Researcher: A glutamine sits in a target loop just past a helix, with several nanobody side chains around it. The target is a nucleotidyltransferase family protein from Lactobacillales, possibly a single domain of it.

The target sequence is: MKIAEQDILNQFTADKDLMTILTMIRSLQLKDSWLAAGSVRNFIWNYLSNQLGFDKETDVDVIFFDPAISYEETLKIETKLKENYPNYNWELKNQVYMHIHNPNTEPYRDSRDAMSKYPERCTAIGLRLLDNDQLELFAPLMV

The starting nanobody is: DVQLQASGGGSVQAGGSLRLSCVASQNISKFIGMGWYRQVPGSQRERVALILLGVELYAGSVEGRFTISRDNAKNSIYLQMNNLKPEDSAVYYCRAADDYDYWGQGTQVTVSS

Backbone model:
């Protein structure tokens, strides 16, 4: 069975939790920001397996890329996000700082660069809600 | 519908101060973020200062000179701009966000040397 990207995007649009999350990410006004990794991969996998979509037990990985926002400021925003919107397991990660855990890795250029270098192939995936209410999927390793 | 009205721009000598105000038509406590952006002709609009979930974020070029603040009772945010430089000359726009983005009409700041 062949699954078009648009069919997947239609399933994203139909999910209340996913759309709430994507709308929140857009409203944070963080540069180059995406829903990434586990939440996106798990939703697609559930759809392909004929299961119900979003799993609230999965971490909601919000990434962004902004050298002007410190690691400490990122932690403060993450804490407020968790406090104000406790229905989801938020994680907020400025990709500027994520390469420090991998000494052989160059600093990332942007969020797409960071996602493309994630160690698990199926986690190299991102999703965002654009200003025109269209969804953008970044999945360089999916065909 | 949310309306944002920015004011307080003007002309000032380098080293001077200005205070920008932005009044919202609705209660600002519901917004996830509110802040100030600026734009010079031929450039992209850039973030100057933002209150995001109560966390104050500043552009590096204004840190220590500009202060953003919020007065929920007046449905307003402010930008106190001290030690102004010619490089700060721009149109300043206030922004608020909930499920949607809202922008003010902008106020001109001109800093002469």
């Amino acid at each position: 069975m062949k699954i078009a990207e648009q069919d997947i995007l239609n399933q994203f649009t139909a999910d209340k939790d996913l759309m709430t999350i994507l709308t929140m990410i857009r409203s944070l006004q963080l540069k180059d920001s995406w829903l990434a990794a586990g939440s996106v991969r798990n939703f697609i996998w559930n759809y392909l397996s004929n299961q119900l979509g979003f799993d609230k037990e999965t971490d909601v990985d919000v990434i962004f890329f902004d050298p002007a926002i410190s690691y400490e400021e990122t932690l403060k925003i993450e804490t407020k996000l968790k406090e104000n919107y406790p229905n989801y397991n938020w994680e907020l990660k400025n990709q500027v700082y994520m390469h420090i855990h991998n000494p052989n890795t160059e600093p990332y250029r942007d969020s797409r660069d960071a996602m493309s270098k994630y160690p698990e192939r199926c986690t190299a995936i991102g999703l965002r809600l654009l200003d025109n209410d269209q969804l953008e999927l970044f999945a360089p390793l999916m065909v | 519908d949310v309306q944002l009205q920015a004011s307080g721009g003007g002309s000032v000598q380098a080293g001077g101060s200005l205070r920008l105000s932005c009044v919202a038509s609705q209660n600002i406590s519901k917004f996830i973020g509110m802040g100030w952006y600026r734009q010079v002709p031929g450039s992209q609009r850039e973030r100057v200062a933002l209150i995001l979930l109560g966390v104050e974020l500043y552009a590096g070029s204004v840190e220590g000179r500009f202060t953003i603040s919020r007065d929920n009772a007046k449905n307003s945010i402010y930008l106190q701009m001290n030690n102004l430089k010619p490089e700060d000359s721009a149109v300043y726009y206030c922004r608020a966000a909930d499920d949607y983005d809202y922008w003010g009409q902008g106020t001109q700041v001109t800093v002469s040397s």

How do they meet?

Modeller: Every structure and outcome here is computed, and none has been confirmed by experiment. Numbering runs sequentially along each chain, with no antibody scheme. The glutamine is target Gln29, met by binder Tyr37, Leu50, Arg95 and Ala97. The binder's CDR2 loop lays nonpolar side chains against target Leu28, Leu30 and the helix carrying Ile77 and Leu81. Each step is compared with the template, the best design so far.

Researcher: Does binding survive threonine in place of binder Ile32, together with glycine in place of Ala97?

Modeller: No, it is predicted to weaken greatly. Ile32 rests against target Met24 and Ser27, and Ala97 against Gln29, but the variant cannot be placed reliably. Both swaps remove nonpolar surface, and their effects cannot be separated.

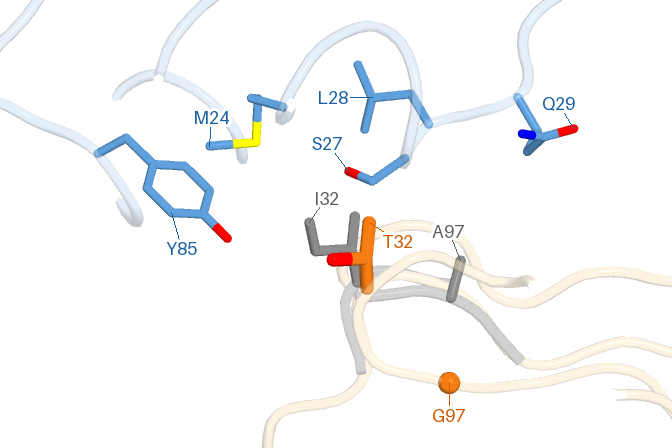
Threonine in place of Ile32 and glycine in place of Ala97 near target Met24, Ser27 and Gln29, with old side chains gray, new ones orange and target residues blue. In every panel, a dashed line is a polar contact in that particular model; the text counts only contacts that most of the models share.

Researcher: With glutamate in place of binder Asp98, would the complex be more or less stable?

Modeller: About equally stable, by prediction. Either residue hydrogen-bonds to target Ser27 through its backbone, and the charge is unchanged. Binder Tyr100 gains a hydrogen bond to target Asp133, while Tyr37 loses its bond to Gln29.

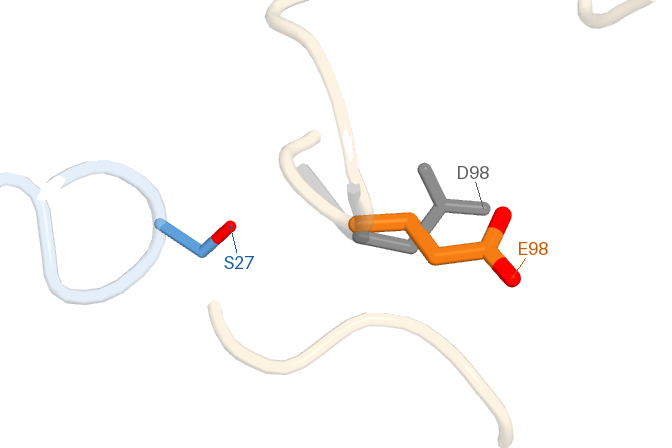
Glutamate in place of Asp98, beside target Ser27.

Researcher: Where does tyrosine in place of binder Leu53 stand relative to the template?

Modeller: Far behind in predicted binding. The leucine lies against target Lys80 and Leu81, whereas the tyrosine variant has no dependable placement. This version of the interface may struggle to accommodate the ring.

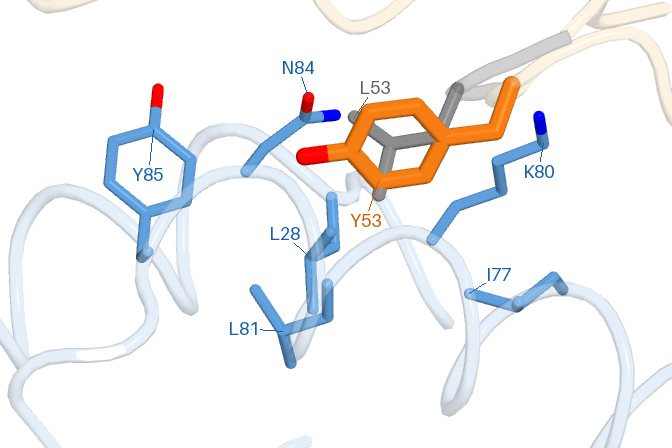
Tyrosine in place of Leu53, near target Leu28, Lys80 and Leu81.

Researcher: Does asparagine in place of binder Leu57 compromise recognition?

Modeller: Yes, severely in the prediction. Leu57 covers target Glu73 and Ile77, and with asparagine no convincing complex emerges. The sizes are similar, so a polar amide is probably a poor substitute for leucine's hydrocarbon tip.

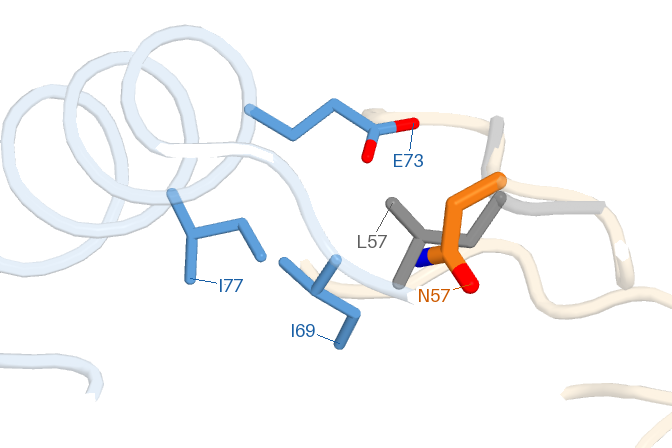
Asparagine in place of Leu57, near target Ile69, Glu73 and Ile77.

Researcher: Suppose serine goes in place of binder Gly33. What happens to binding?

Modeller: It is predicted to improve. Glycine only grazes target Gln29, while serine nestles against it and hydrogen-bonds both to it and to the backbone of Ser27. Binder Arg47 also gains a bond to the Gln29 backbone. A small hydroxyl side chain seems to suit this polar gap, and Ser33 joins the template.

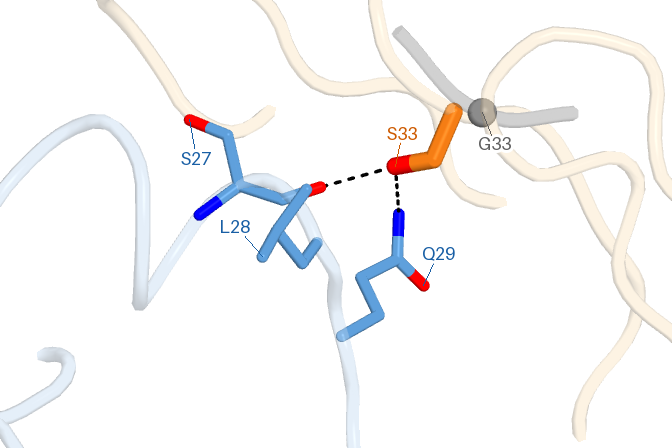
Serine in place of Gly33, beside target Ser27, Leu28 and Gln29.

Researcher: With tyrosine in place of binder Leu57, should we expect improvement?

Modeller: No, expect a decline. Leucine now spans target Ile69, Glu73 and Ile77, but tyrosine keeps only Ile69, and binder Val55 loses touch with target Lys76. The ring may be too bulky to let CDR2 settle against the helix.

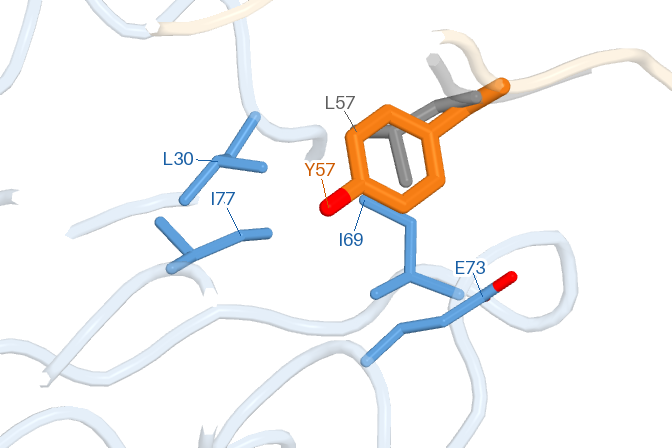
Tyrosine in place of Leu57, near target Ile69, Glu73 and Ile77.

Researcher: Does binding come through glycine in place of binder Asp98 intact?

Modeller: Yes, and the prediction improves. The backbone hydrogen bond to target Ser27 goes, and glycine merely brushes Thr23 and Ser27, so contacts do not explain the gain. Shedding a negative charge may help, since CDR3 is acidic and approaches target Asp131 and Asp133. Gly98 is carried forward.

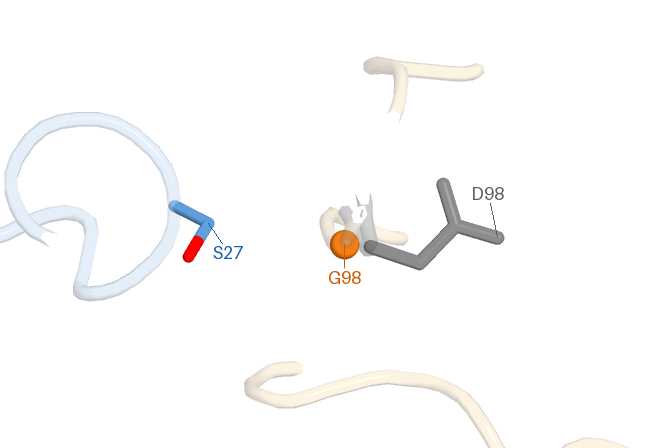
Glycine in place of Asp98, beside target Ser27.

Researcher: Would proline in place of binder Gly98 make the complex more or less stable?

Modeller: Its computed stability is about the same. Proline restores the backbone bond to target Ser27. Binder Ile32 reaches Leu28, Arg95 bonds to Gln29 and Asp99 to Arg26, but binder Ser33, Tyr37 and Arg47 lose their bonds to Gln29. Since rigid proline matches glycine, flexibility is unlikely to be glycine's advantage.

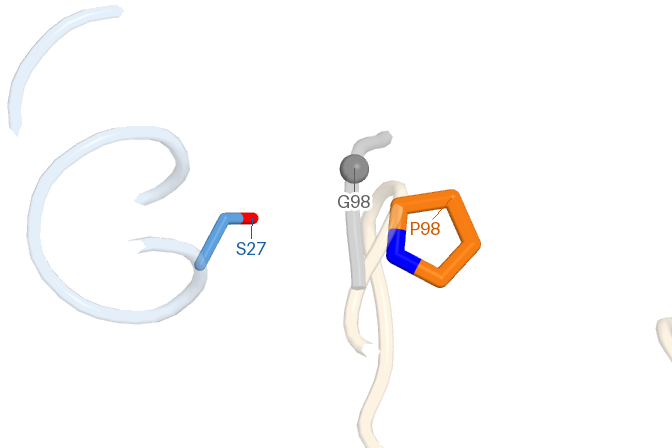
Proline in place of Gly98, beside target Ser27.

Researcher: Where does valine in place of binder Leu53, with glycine in place of Arg95, stand against the template?

Modeller: It is predicted to fall far behind. In the template, Leu53 meets target Lys80 and Leu81, while Arg95 leans on Gln29 and forms a salt bridge with Asp131. The variant has no trustworthy arrangement. Shorter nonpolar reach, the lost positive charge or both could be responsible.

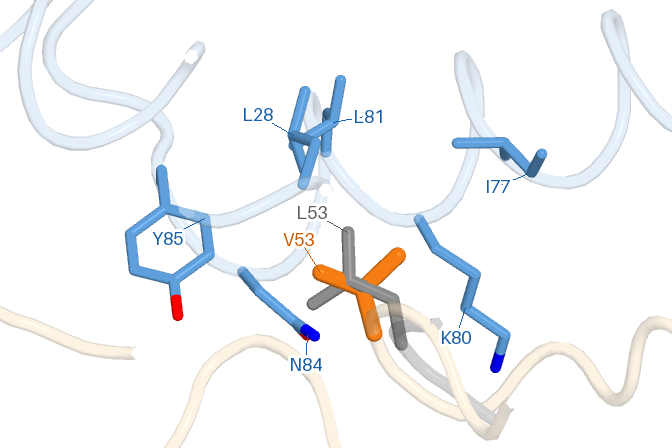
Valine in place of Leu53, near target Leu28, Lys80 and Leu81.

Researcher: Is recognition compromised by leucine in place of binder Ile32?

Modeller: Yes, the modelled recognition suffers. Isoleucine touches target Met24, Ser27 and Tyr85, and leucine loses Met24. A new backbone bond from binder Gly98 to Ser27 does not compensate. The two are isomers, so shape probably matters here as well as nonpolar character.

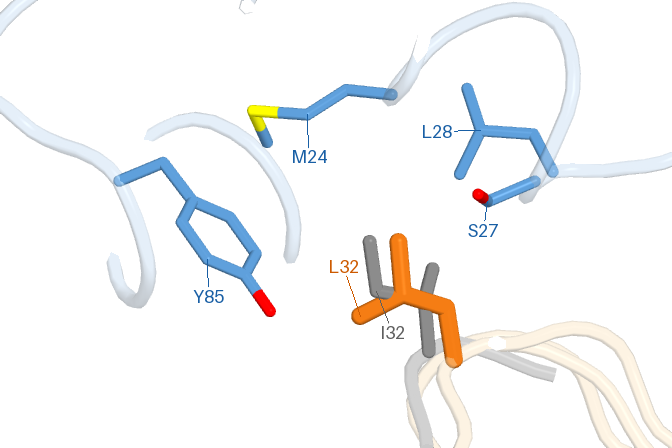
Leucine in place of Ile32, near target Met24, Ser27 and Tyr85.

Researcher: Suppose we put isoleucine in place of binder Leu57 and serine in place of Asp101. What happens?

Modeller: Binding is predicted to improve. Ile57 keeps target Ile69 and Glu73 but lets go of Ile77. Asp101 sits close to the like charge of target Asp131, whereas neutral Ser101 just skims Gln29. Binder Ile32 trades Tyr85 for Leu28, Arg95 bonds to Gln29 and Asp99 to Arg26, while Ser33 loses its hydrogen bonds to the target. Relief of repulsion is plausible, but neither swap can be credited alone. Both enter the template.

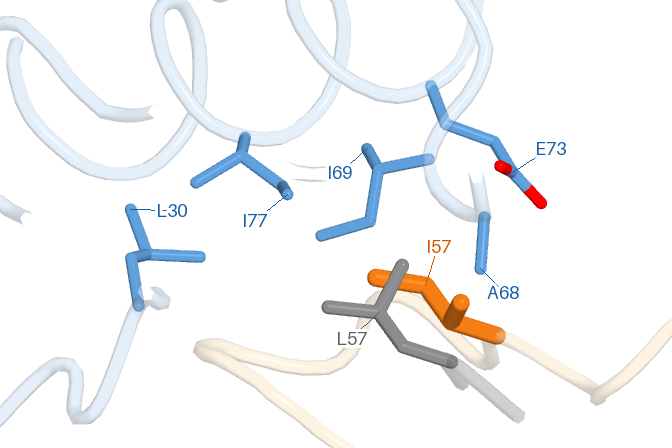
Isoleucine in place of Leu57, near target Ile69, Glu73 and Ile77.

Researcher: Should we expect improvement from leucine in place of binder Glu56?

Modeller: No, expect no meaningful change. Both side chains make only glancing contact with target Glu73, so there is probably little repulsion to relieve or surface to bury.

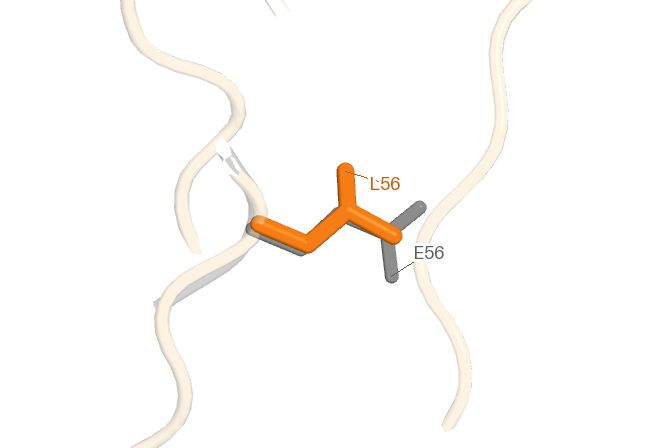
Leucine in place of Glu56, with no target residue close enough to draw.

Researcher: Does binding survive aspartate in place of the binder's Ser29?

Modeller: Yes, it is predicted to stay intact. Neither residue at this CDR1 position keeps a lasting contact with the target, which may be why the added charge is tolerated.

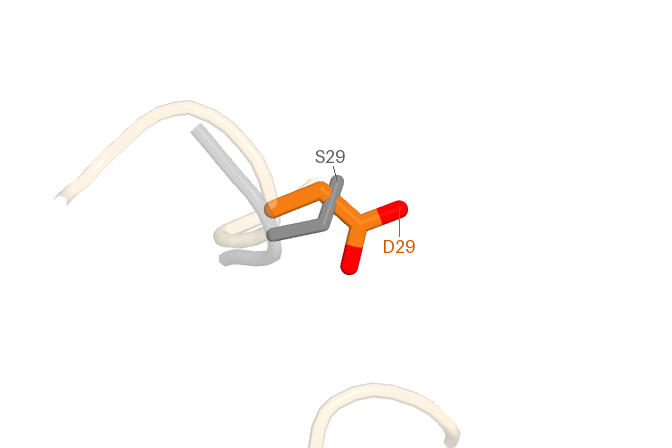
Aspartate in place of binder Ser29, with no target residue close enough to draw.

Researcher: Is the complex more or less stable with arginine in place of binder Gly98?

Modeller: About equally stable, as modelled. Arginine turns a faint touch on target Ser27 into a backbone hydrogen bond. Binder Ile32 gains Met24 and Ala97 gains Ser27, while Ile57 loses Glu73. Glycine, proline and arginine perform alike, so avoiding an acid seems to matter more here than size or positive charge.

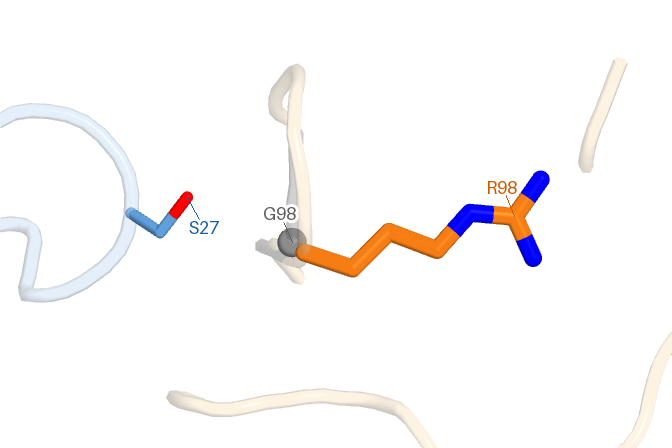
Arginine in place of Gly98, beside target Ser27.

Researcher: How does threonine in place of binder Ile57 compare with the template?

Modeller: Level with it in predicted binding. Threonine keeps the contacts with target Ile69 and Glu73. Like isoleucine, it branches close to the backbone and carries a methyl group, which asparagine lacks. Some polarity therefore seems acceptable if a compact nonpolar face remains.

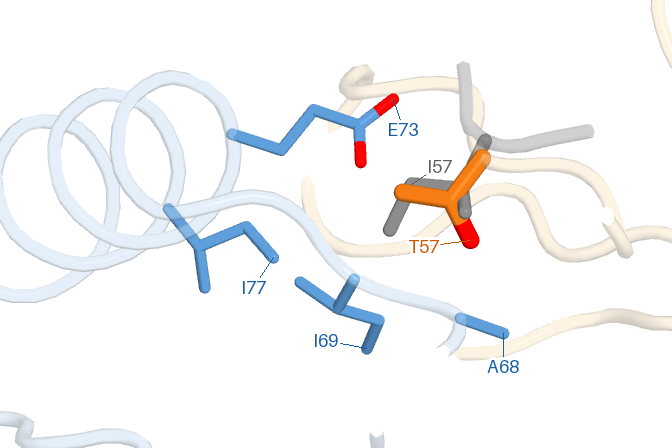
Threonine in place of Ile57, near target Ile69 and Glu73.

Researcher: Does alanine in place of binder Leu53 compromise recognition?

Modeller: Yes, the prediction is weaker. Leucine now reaches target Leu28, Lys80 and Leu81, while alanine scarcely reaches Lys80. Binder Ile32 picks up Tyr85 and Arg95 settles against Gln29, but that does not make up the loss. A methyl group is probably too short to cover this nonpolar patch.

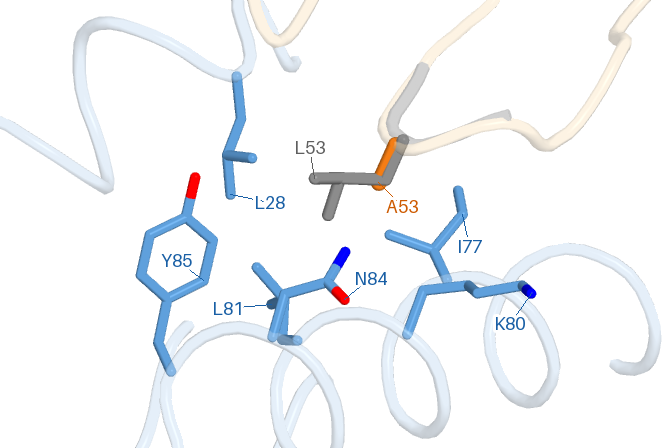
Alanine in place of Leu53, near target Leu28, Lys80 and Leu81.

Researcher: Suppose tyrosine goes in place of binder Leu53 on the present template. What happens to binding?

Modeller: Probably little change, according to the prediction. Tyrosine holds target Lys80 and Leu81 but misses Leu28. Binder Ser33 regains hydrogen bonds to Ser27 and Gln29, while Ile32 loses Leu28, Ile57 loses Glu73 and Arg95 loses its bond to Gln29. The same swap fares far worse on the starting design, so tolerance of the ring apparently depends on the rest of the binder. Leu53 stays.

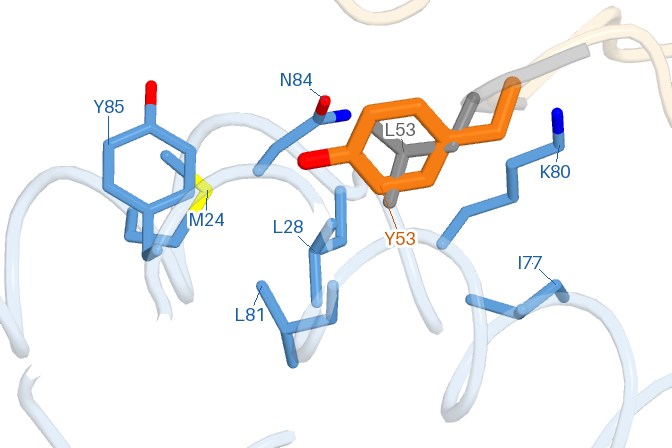
Tyrosine in place of Leu53, near target Leu28, Lys80 and Leu81.

Researcher: Which design is best overall?

Modeller: The template with Ser33, Ile57, Gly98 and Ser101. Its predicted binding is far better than the starting design's, and its interface is modelled with confidence.

Its sequence is: DVQLQASGGGSVQAGGSLRLSCVASQNISKFISMGWYRQVPGSQRERVALILLGVEIYAGSVEGRFTISRDNAKNSIYLQMNNLKPEDSAVYYCRAAGDYSYWGQGTQVTVSS

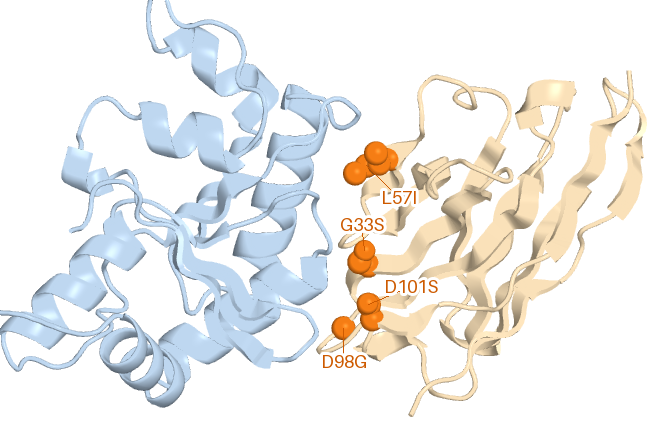
The whole final complex, with the target pale blue, the binder pale orange and side chains that differ from the start as orange spheres.

Researcher: What does this target want from a binder?

Modeller: The predictions favor a well-fitted nonpolar surface bordered by polar contacts. Binder Leu52, Leu53 and Val55 together cover target Leu28, Leu30, Lys76, Ile77, Lys80 and Leu81, though of these three only position 53 is varied. It does best with leucine's reach, and tyrosine is tolerated in just one of two settings. Position 57 suits a compact, branched side chain such as isoleucine or threonine against target Ile69 and Glu73. Position 32 prefers isoleucine, beside target Ser27 and Leu28.

Around target Gln29, the best design has binder Arg95 and Ala97, with serine favored over glycine at 33, although its hydrogen bonds come and go. At the edges, binder Arg47 pairs with target Asp66, Asp99 meets Thr23 and Arg26, and Tyr100 meets Arg26 and Asp133.

The predictions argue against leucine at binder position 32, alanine at 53, asparagine or tyrosine at 57, and an acid at 98. An acid at 101, near target Asp131, is also suspect, though its removal is never examined alone.